# Designing an antibody against an energy transducer TonB family protein

The target is an energy transducer TonB family protein from an unclassified Pseudomonas.

Target sequence: SSAPAAPAAAAVSSSASQAAKQSWQSHLLGHLARYKRYPEHARRRGIEGTSQVRFRLDGHGRVLSVALARSSGNAALDRATLAMIRRASPVPKPPAELLNGDHLEIVAPFIYNLERG

Starting antibody Fv, with heavy (H:) and light (L:) chains each numbered sequentially: VH: EVQLLESGGGLVRPGGSLRLSCAASEFTSSDKAMVWVRQAPGKGLEWVSAIEGGNGNTYYADSVKSRFTISRDNSKNTLYLQMNSLRAEDTAVYYCARDEDDTFGYFILWGRGTLVTVSS VL: QSVLTQPPSVSAAPGQKVAVSCSGSSSDFEFQFVSWYQQLPGTAPKLLIYDNNQRPSGIPDRFSGSKSGTSATLGITGLQTGDEADYYCGTEDPLRARLVFGGGTRLTVL

Every structure and binding effect described here is predicted by computation, and none has been measured in a laboratory.

## Trial 1: L:E92P

The replacement L:E92P, in CDR-L3, is predicted to strengthen binding. L:Glu92 only grazes target Arg79, and the proline makes no lasting contact with the target, so direct contacts do not explain the gain. Proline restricts the backbone and may help hold the loop in a useful shape. This variant becomes the working design.

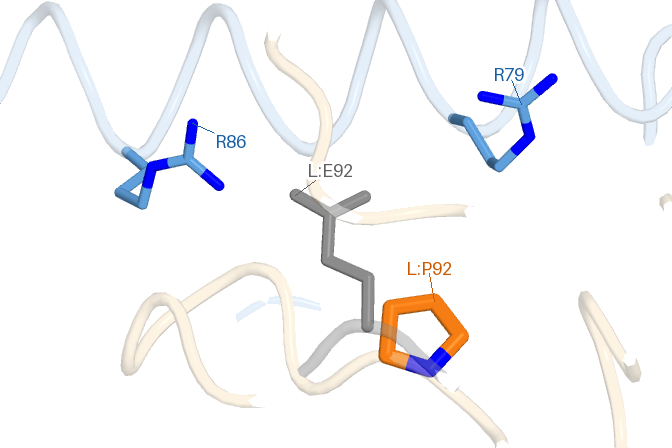
L:E92P with target Arg79 and Arg86, showing the old side chain in gray, the new one in orange and target residues in blue. Here and below, any dashes link polar atoms that lie close in one sampled model; only those that persist from model to model count as bonds in the text.

## Trial 2: H:D101N

In CDR-H3, H:D101N is predicted to be severely damaging. H:Asp101 forms a salt bridge with Arg79, which sits on a target helix, whereas the asparagine variant cannot be placed reliably on the target. Asparagine is about the same size as aspartate but neutral, which points to the lost charge as the likely cause. The working design keeps its aspartate.

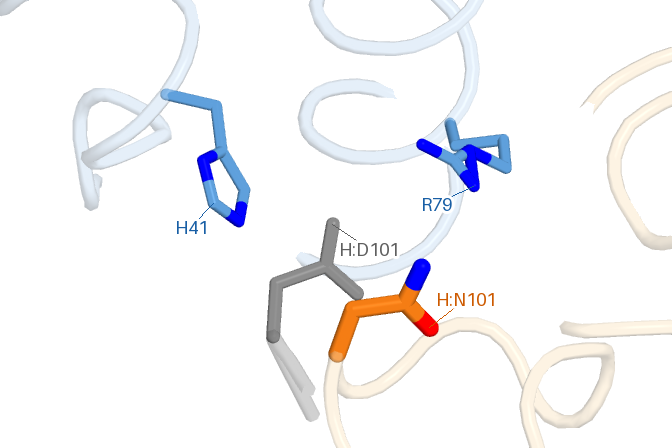
H:D101N beside target His41 and Arg79.

## Trial 3: H:D101G and L:F33V

Together, H:D101G and L:F33V are predicted to weaken binding greatly. Glycine removes the side chain that pairs with target Arg79. In CDR-L1, the smaller valine replaces an aromatic ring that rests against target Ala75, Asp78 and Arg79. No dependable model of the complex emerges, and the pair is dropped. Losing the charge at H:Asp101 is already costly on its own, so the valine's share of the damage is unknown.

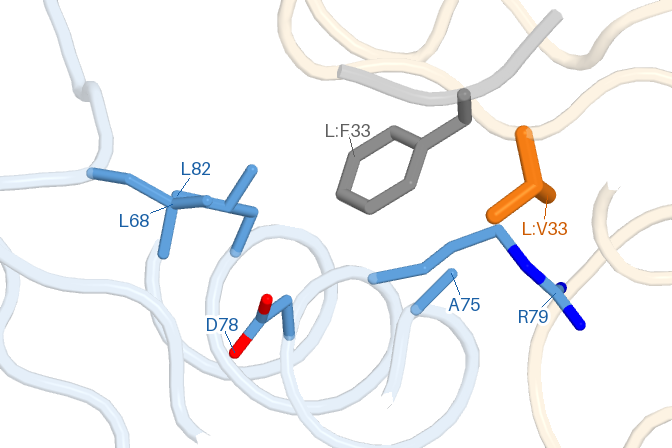
L:F33V with target Leu68, Ala75, Asp78, Arg79 and Leu82.

## Trial 4: L:Q32D

L:Q32D, in CDR-L1, is predicted to be advantageous. The glutamine has no persistent target contact, and the aspartate merely brushes target Ala75. More changes elsewhere: H:Tyr59 now lies against target Arg86, L:Phe31 against target Leu82 and L:Pro94 against target Arg79, while L:Leu95 leaves target Ser65.

The benefit may therefore be indirect, coming from how the loops settle. An added negative charge could also suit a surface so rich in arginine. The replacement joins L:E92P in the working design.

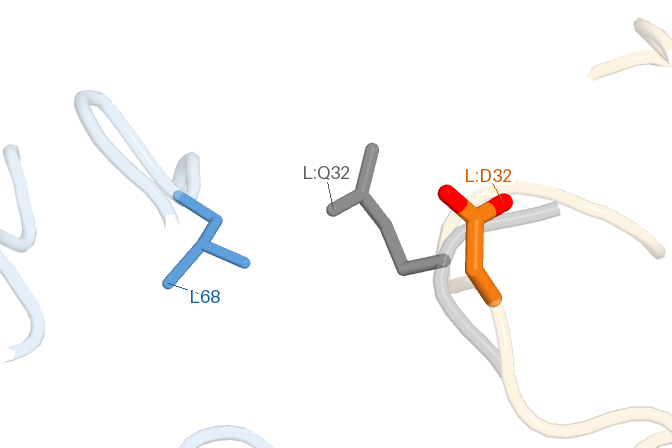
L:Q32D shown with target Leu68.

## Trial 5: H:T103I

The CDR-H3 replacement H:T103I is predicted to weaken binding. H:Thr103 hydrogen-bonds to target Arg79 and sits against both that residue and Ala83. Isoleucine extends the packing to target Pro39 and Ala80, but it has no hydroxyl for the hydrogen bond. The salt bridge from H:Asp101 to target Arg79 also disappears, as does the contact between H:Phe104 and target Arg86. Extra nonpolar contact seems a poor trade for polar bonds to Arg79, and threonine stays.

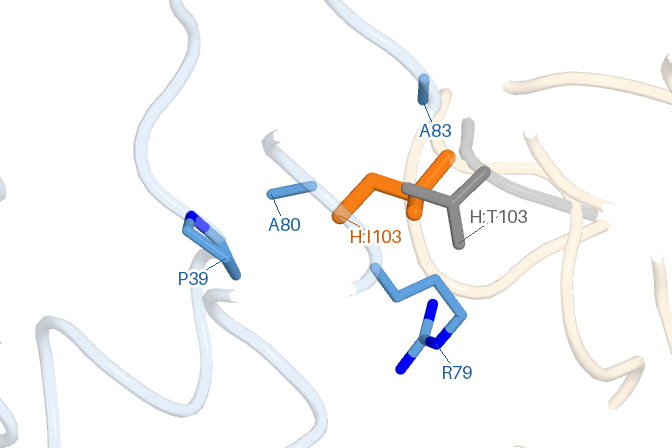
H:T103I among target Pro39, Arg79, Ala80 and Ala83.

## Trial 6: L:D32Y and L:F33Y

Placing adjacent tyrosines in CDR-L1, with L:D32Y and L:F33Y, is predicted to be damaging. L:Tyr32 exchanges the aspartate's glancing contact with target Ala75 for an equally faint one with Leu82. L:Tyr33 still lies against target Ala75 and Asp78 and adds a hydrogen bond to Asp78, but it gives up the phenylalanine's packing against Arg79 and Leu82.

L:Phe31 also loses target Leu82, and L:Leu95 loses target Ile85. Reduced packing, the missing negative charge or both could outweigh the new hydrogen bond. Neither tyrosine is kept.

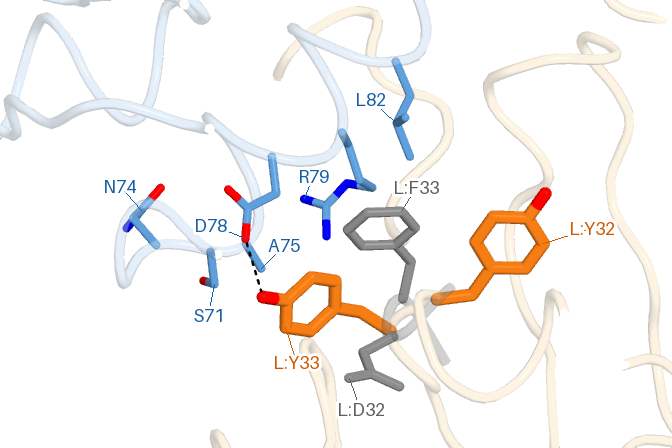
L:D32Y and L:F33Y with target Ser71, Asn74, Ala75, Asp78, Arg79 and Leu82.

## Trial 7: H:T103D and L:P94T

The combination of H:T103D and L:P94T is predicted to strengthen binding. Where threonine offers target Arg79 a hydrogen bond, H:Asp103 forms a salt bridge while still resting against it. In CDR-L3, L:Thr94 preserves the proline's contact with target Leu82 and its backbone hydrogen bond to Arg86, though it no longer leans on Arg79.

Elsewhere, L:Leu95 gains target Val63, H:Tyr59 and H:Phe104 stop packing against target Arg86, and L:Phe31 leaves target Leu82. The new salt bridge is a plausible source of the gain, but the effects of the two replacements cannot be separated. Both enter the working design.

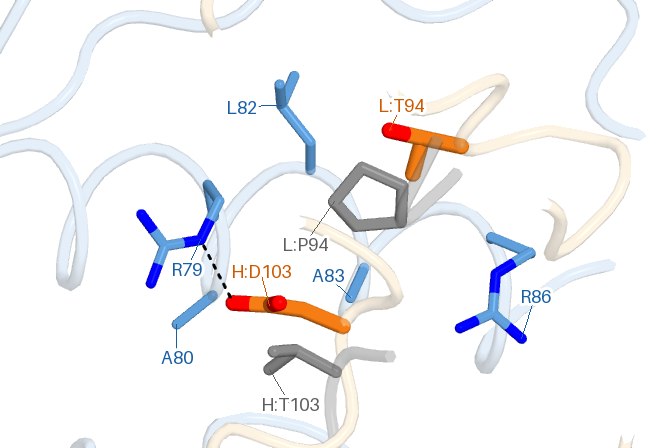
H:T103D and L:P94T with target Arg79, Ala80, Leu82, Ala83 and Arg86.

## Trial 8: H:D102H

H:D102H, in CDR-H3, is predicted to be damaging. H:Asp102 makes a salt bridge with Arg37 in a target loop, whereas the mostly neutral histidine simply rests against it. New contacts appear nearby: the backbone of H:Gly53 hydrogen-bonds to target Arg37, and H:Asp101 reaches target Pro39 and the backbone of Glu40.

However, H:Asp101 and H:Asp103 both lose their salt bridges to target Arg79. This suggests that H:Asp102 helps position its neighbors as well as holding its own partner. It remains in the working design.

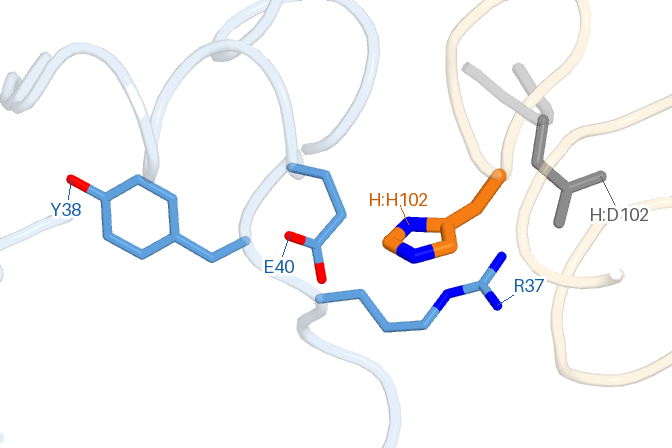
H:D102H next to target Arg37, Tyr38 and Glu40.

## Trial 9: L:D51M

In CDR-L2, L:D51M is predicted to weaken binding sharply. L:Asp51 sits against target Ala75 and forms a salt bridge with Arg79. With methionine, the arrangement of the complex is too uncertain to assign contacts. A longer, uncharged side chain probably leaves the arginine without an important partner, even with the heavy-chain aspartates available. The working design is unchanged.

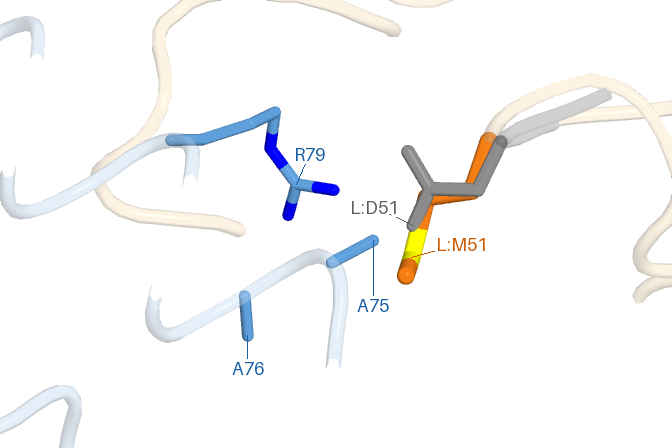
L:D51M laid onto the working design's pose, with target Ala75, Ala76 and Arg79.

## Trial 10: H:Y59R and L:T94R

Introducing arginines through H:Y59R and L:T94R is predicted to be highly damaging. In the working design, H:Tyr59 of CDR-H2 hydrogen-bonds to target Arg86. L:Thr94 bonds to the same arginine through its backbone and also contacts target Leu82.

The variant yields no trustworthy placement on the target. Repulsion from Arg86 is a reasonable explanation, as is crowding by the long side chains, but neither replacement can be blamed individually. Both are set aside.

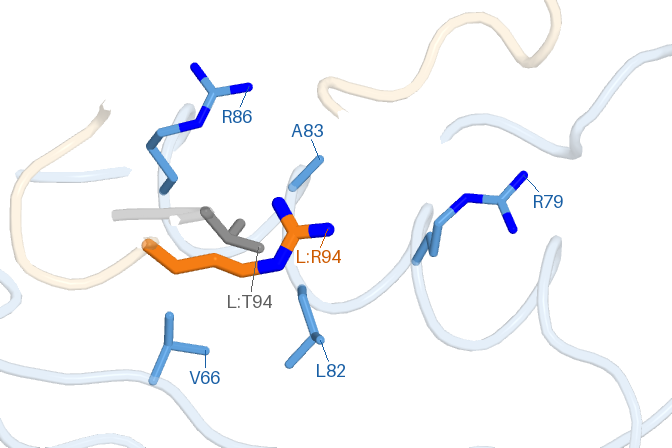
L:T94R laid onto the working design's pose, with target Val66, Arg79, Leu82, Ala83 and Arg86.

## Trial 11: L:D51R

The charge reversal L:D51R is predicted to weaken binding greatly. It removes the aspartate that touches target Ala75 and pairs with Arg79, and the complex again cannot be modelled with confidence. A positive side chain would be expected to repel Arg79. Since neutral methionine also fares very badly here, the simplest common explanation is the loss of the short, acidic side chain. L:Asp51 is retained.

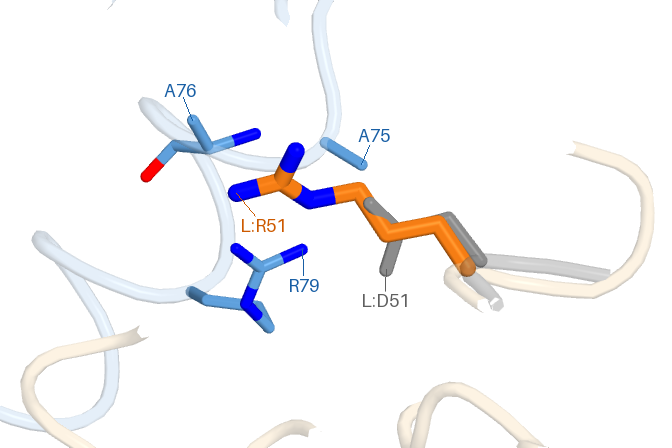
L:D51R superimposed on the working design's pose, with target Ala75, Ala76 and Arg79.

## Trial 12: H:G105Q

Adding a side chain in CDR-H3 with H:G105Q is predicted to be severely damaging. H:Gly105 only skims target Arg79, while glutamine packs against it, and H:Phe104 regains its contact with target Arg86. These gains do not account for the result. The loop may need a backbone shape that glycine adopts easily, or there may be little room for a side chain. The glycine stays.

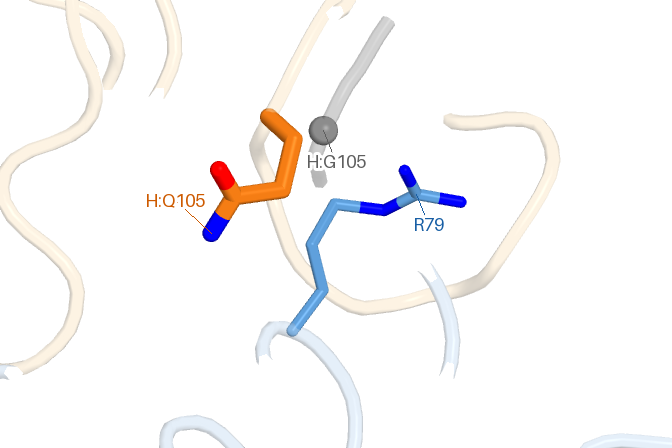
H:G105Q alongside target Arg79.

## Trial 13: L:D51L and L:L95F

Pairing L:D51L with L:L95F is predicted to weaken binding by a large margin. L:Leu51 contacts target His41, Ala75 and Ala76 but cannot form the aspartate's salt bridge to Arg79. In CDR-L3, L:Phe95 extends the leucine's contact with target Val63 and Leu64 along the strand to Ser65 and Val66.

The antibody also shifts on the target. H:Asp101 and H:Asp103 both lose their bridges to target Arg79, the former bonding to the backbone of target Glu40 and the latter pairing with target Arg86 and Arg87. Earlier trials make the loss of L:Asp51 the main suspect, though the phenylalanine's own effect is unknown. Neither replacement is carried forward.

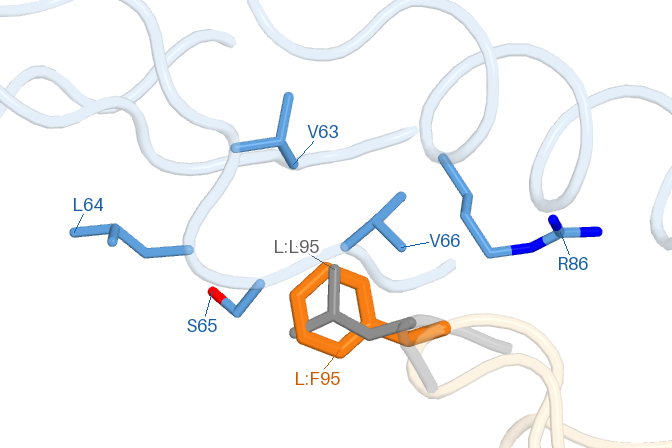
L:L95F with target Val63, Leu64, Ser65, Val66 and Arg86.

## Trial 14: H:D101N

Tried again on a working design that now includes H:Asp103, H:D101N is predicted to be damaging. The salt bridge to target Arg79 gives way to faint contacts with target Arg37, His41 and Arg79. The setback is smaller than in trial 2, perhaps because H:Asp103 partly compensates, although the two backgrounds also differ in the light chain. H:Asp101 is kept.

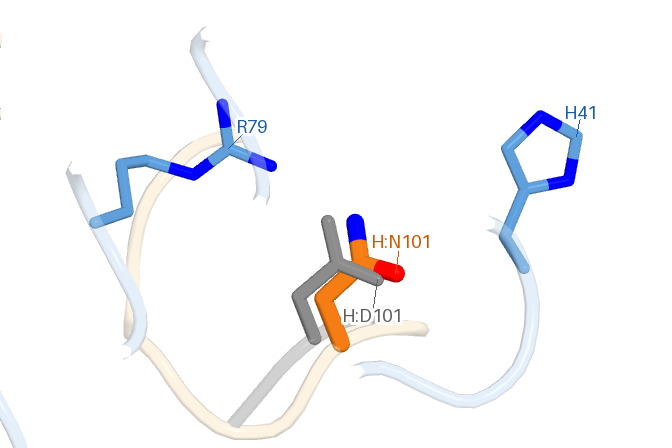
H:D101N shown with target His41 and Arg79.

## Trial 15: H:D99E and H:D103S

The CDR-H3 replacements H:D99E and H:D103S are together predicted to weaken binding greatly. Neither H:Asp99 nor the longer glutamate holds a stable contact with the target. H:Ser103 remains against target Arg79 but offers a hydrogen bond in place of the salt bridge. The lost charge may matter, and the glutamate could disturb the loop from within, but this trial cannot distinguish the two. The working design stays as it is.

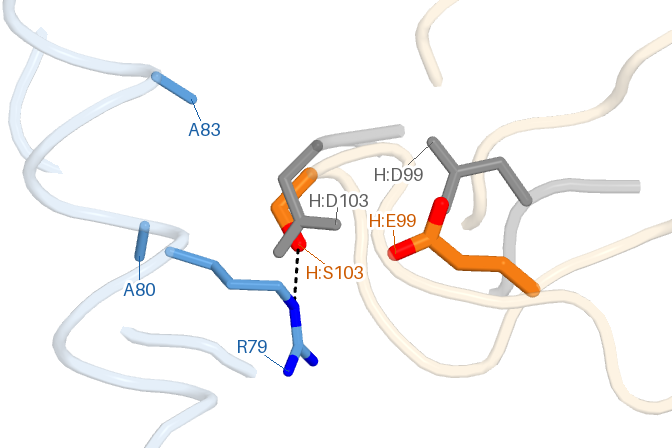
H:D99E and H:D103S with target Arg79, Ala80 and Ala83.

## The final design: L:E92P, L:Q32D, H:T103D and L:P94T

The best design overall is the one reached in trial 7. Together, its four replacements are predicted to strengthen binding greatly relative to the start, and its interface is modelled with confidence.

Final sequence: VH: EVQLLESGGGLVRPGGSLRLSCAASEFTSSDKAMVWVRQAPGKGLEWVSAIEGGNGNTYYADSVKSRFTISRDNSKNTLYLQMNSLRAEDTAVYYCARDEDDDFGYFILWGRGTLVTVSS VL: QSVLTQPPSVSAAPGQKVAVSCSGSSSDFEFDFVSWYQQLPGTAPKLLIYDNNQRPSGIPDRFSGSKSGTSATLGITGLQTGDEADYYCGTPDTLRARLVFGGGTRLTVL

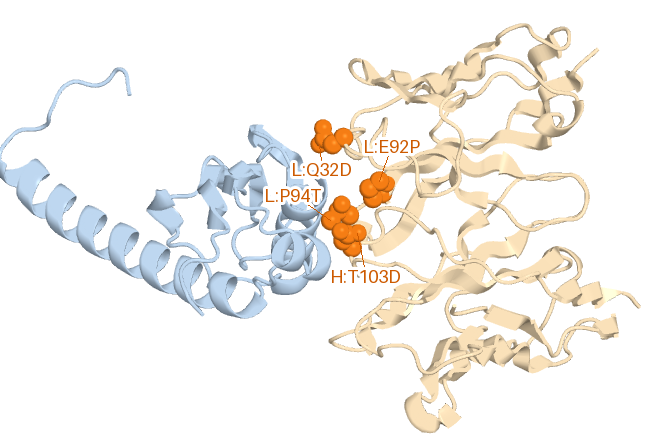
The whole final complex, with the target in pale blue, the antibody in pale orange and the side chains that differ from the start as orange spheres.

## What this target wants from a binder

Above all, the predictions favor short, acidic side chains around target Arg79. L:Asp51, H:Asp101 and H:Asp103 all form salt bridges with it, and single replacements give the clearest support for the first two. H:Asp102 pairs with target Arg37 and may keep its neighbors aligned. Target Arg86 takes a salt bridge from H:Glu52 and hydrogen bonds from H:Tyr59 and the backbone of L:Thr94.

Packing surrounds these polar contacts. The ring of L:Phe33 covers target Ala75, Asp78, Arg79 and Leu82, H:Tyr106 rests on target Arg79, and L:Leu95 meets target Val63 and Leu64. The predictions also favor L:Asp32, which lies against target Leu68 in the final model, along with L:Pro92 and H:Gly105, which probably act through loop shape.

They argue against neutralizing or reversing the aspartates that face arginines, bringing positive charge toward Arg79 or Arg86, and enlarging H:Gly105. In these trials, variants that gain packing while losing salt bridges to target Arg79 are consistently predicted to bind more weakly.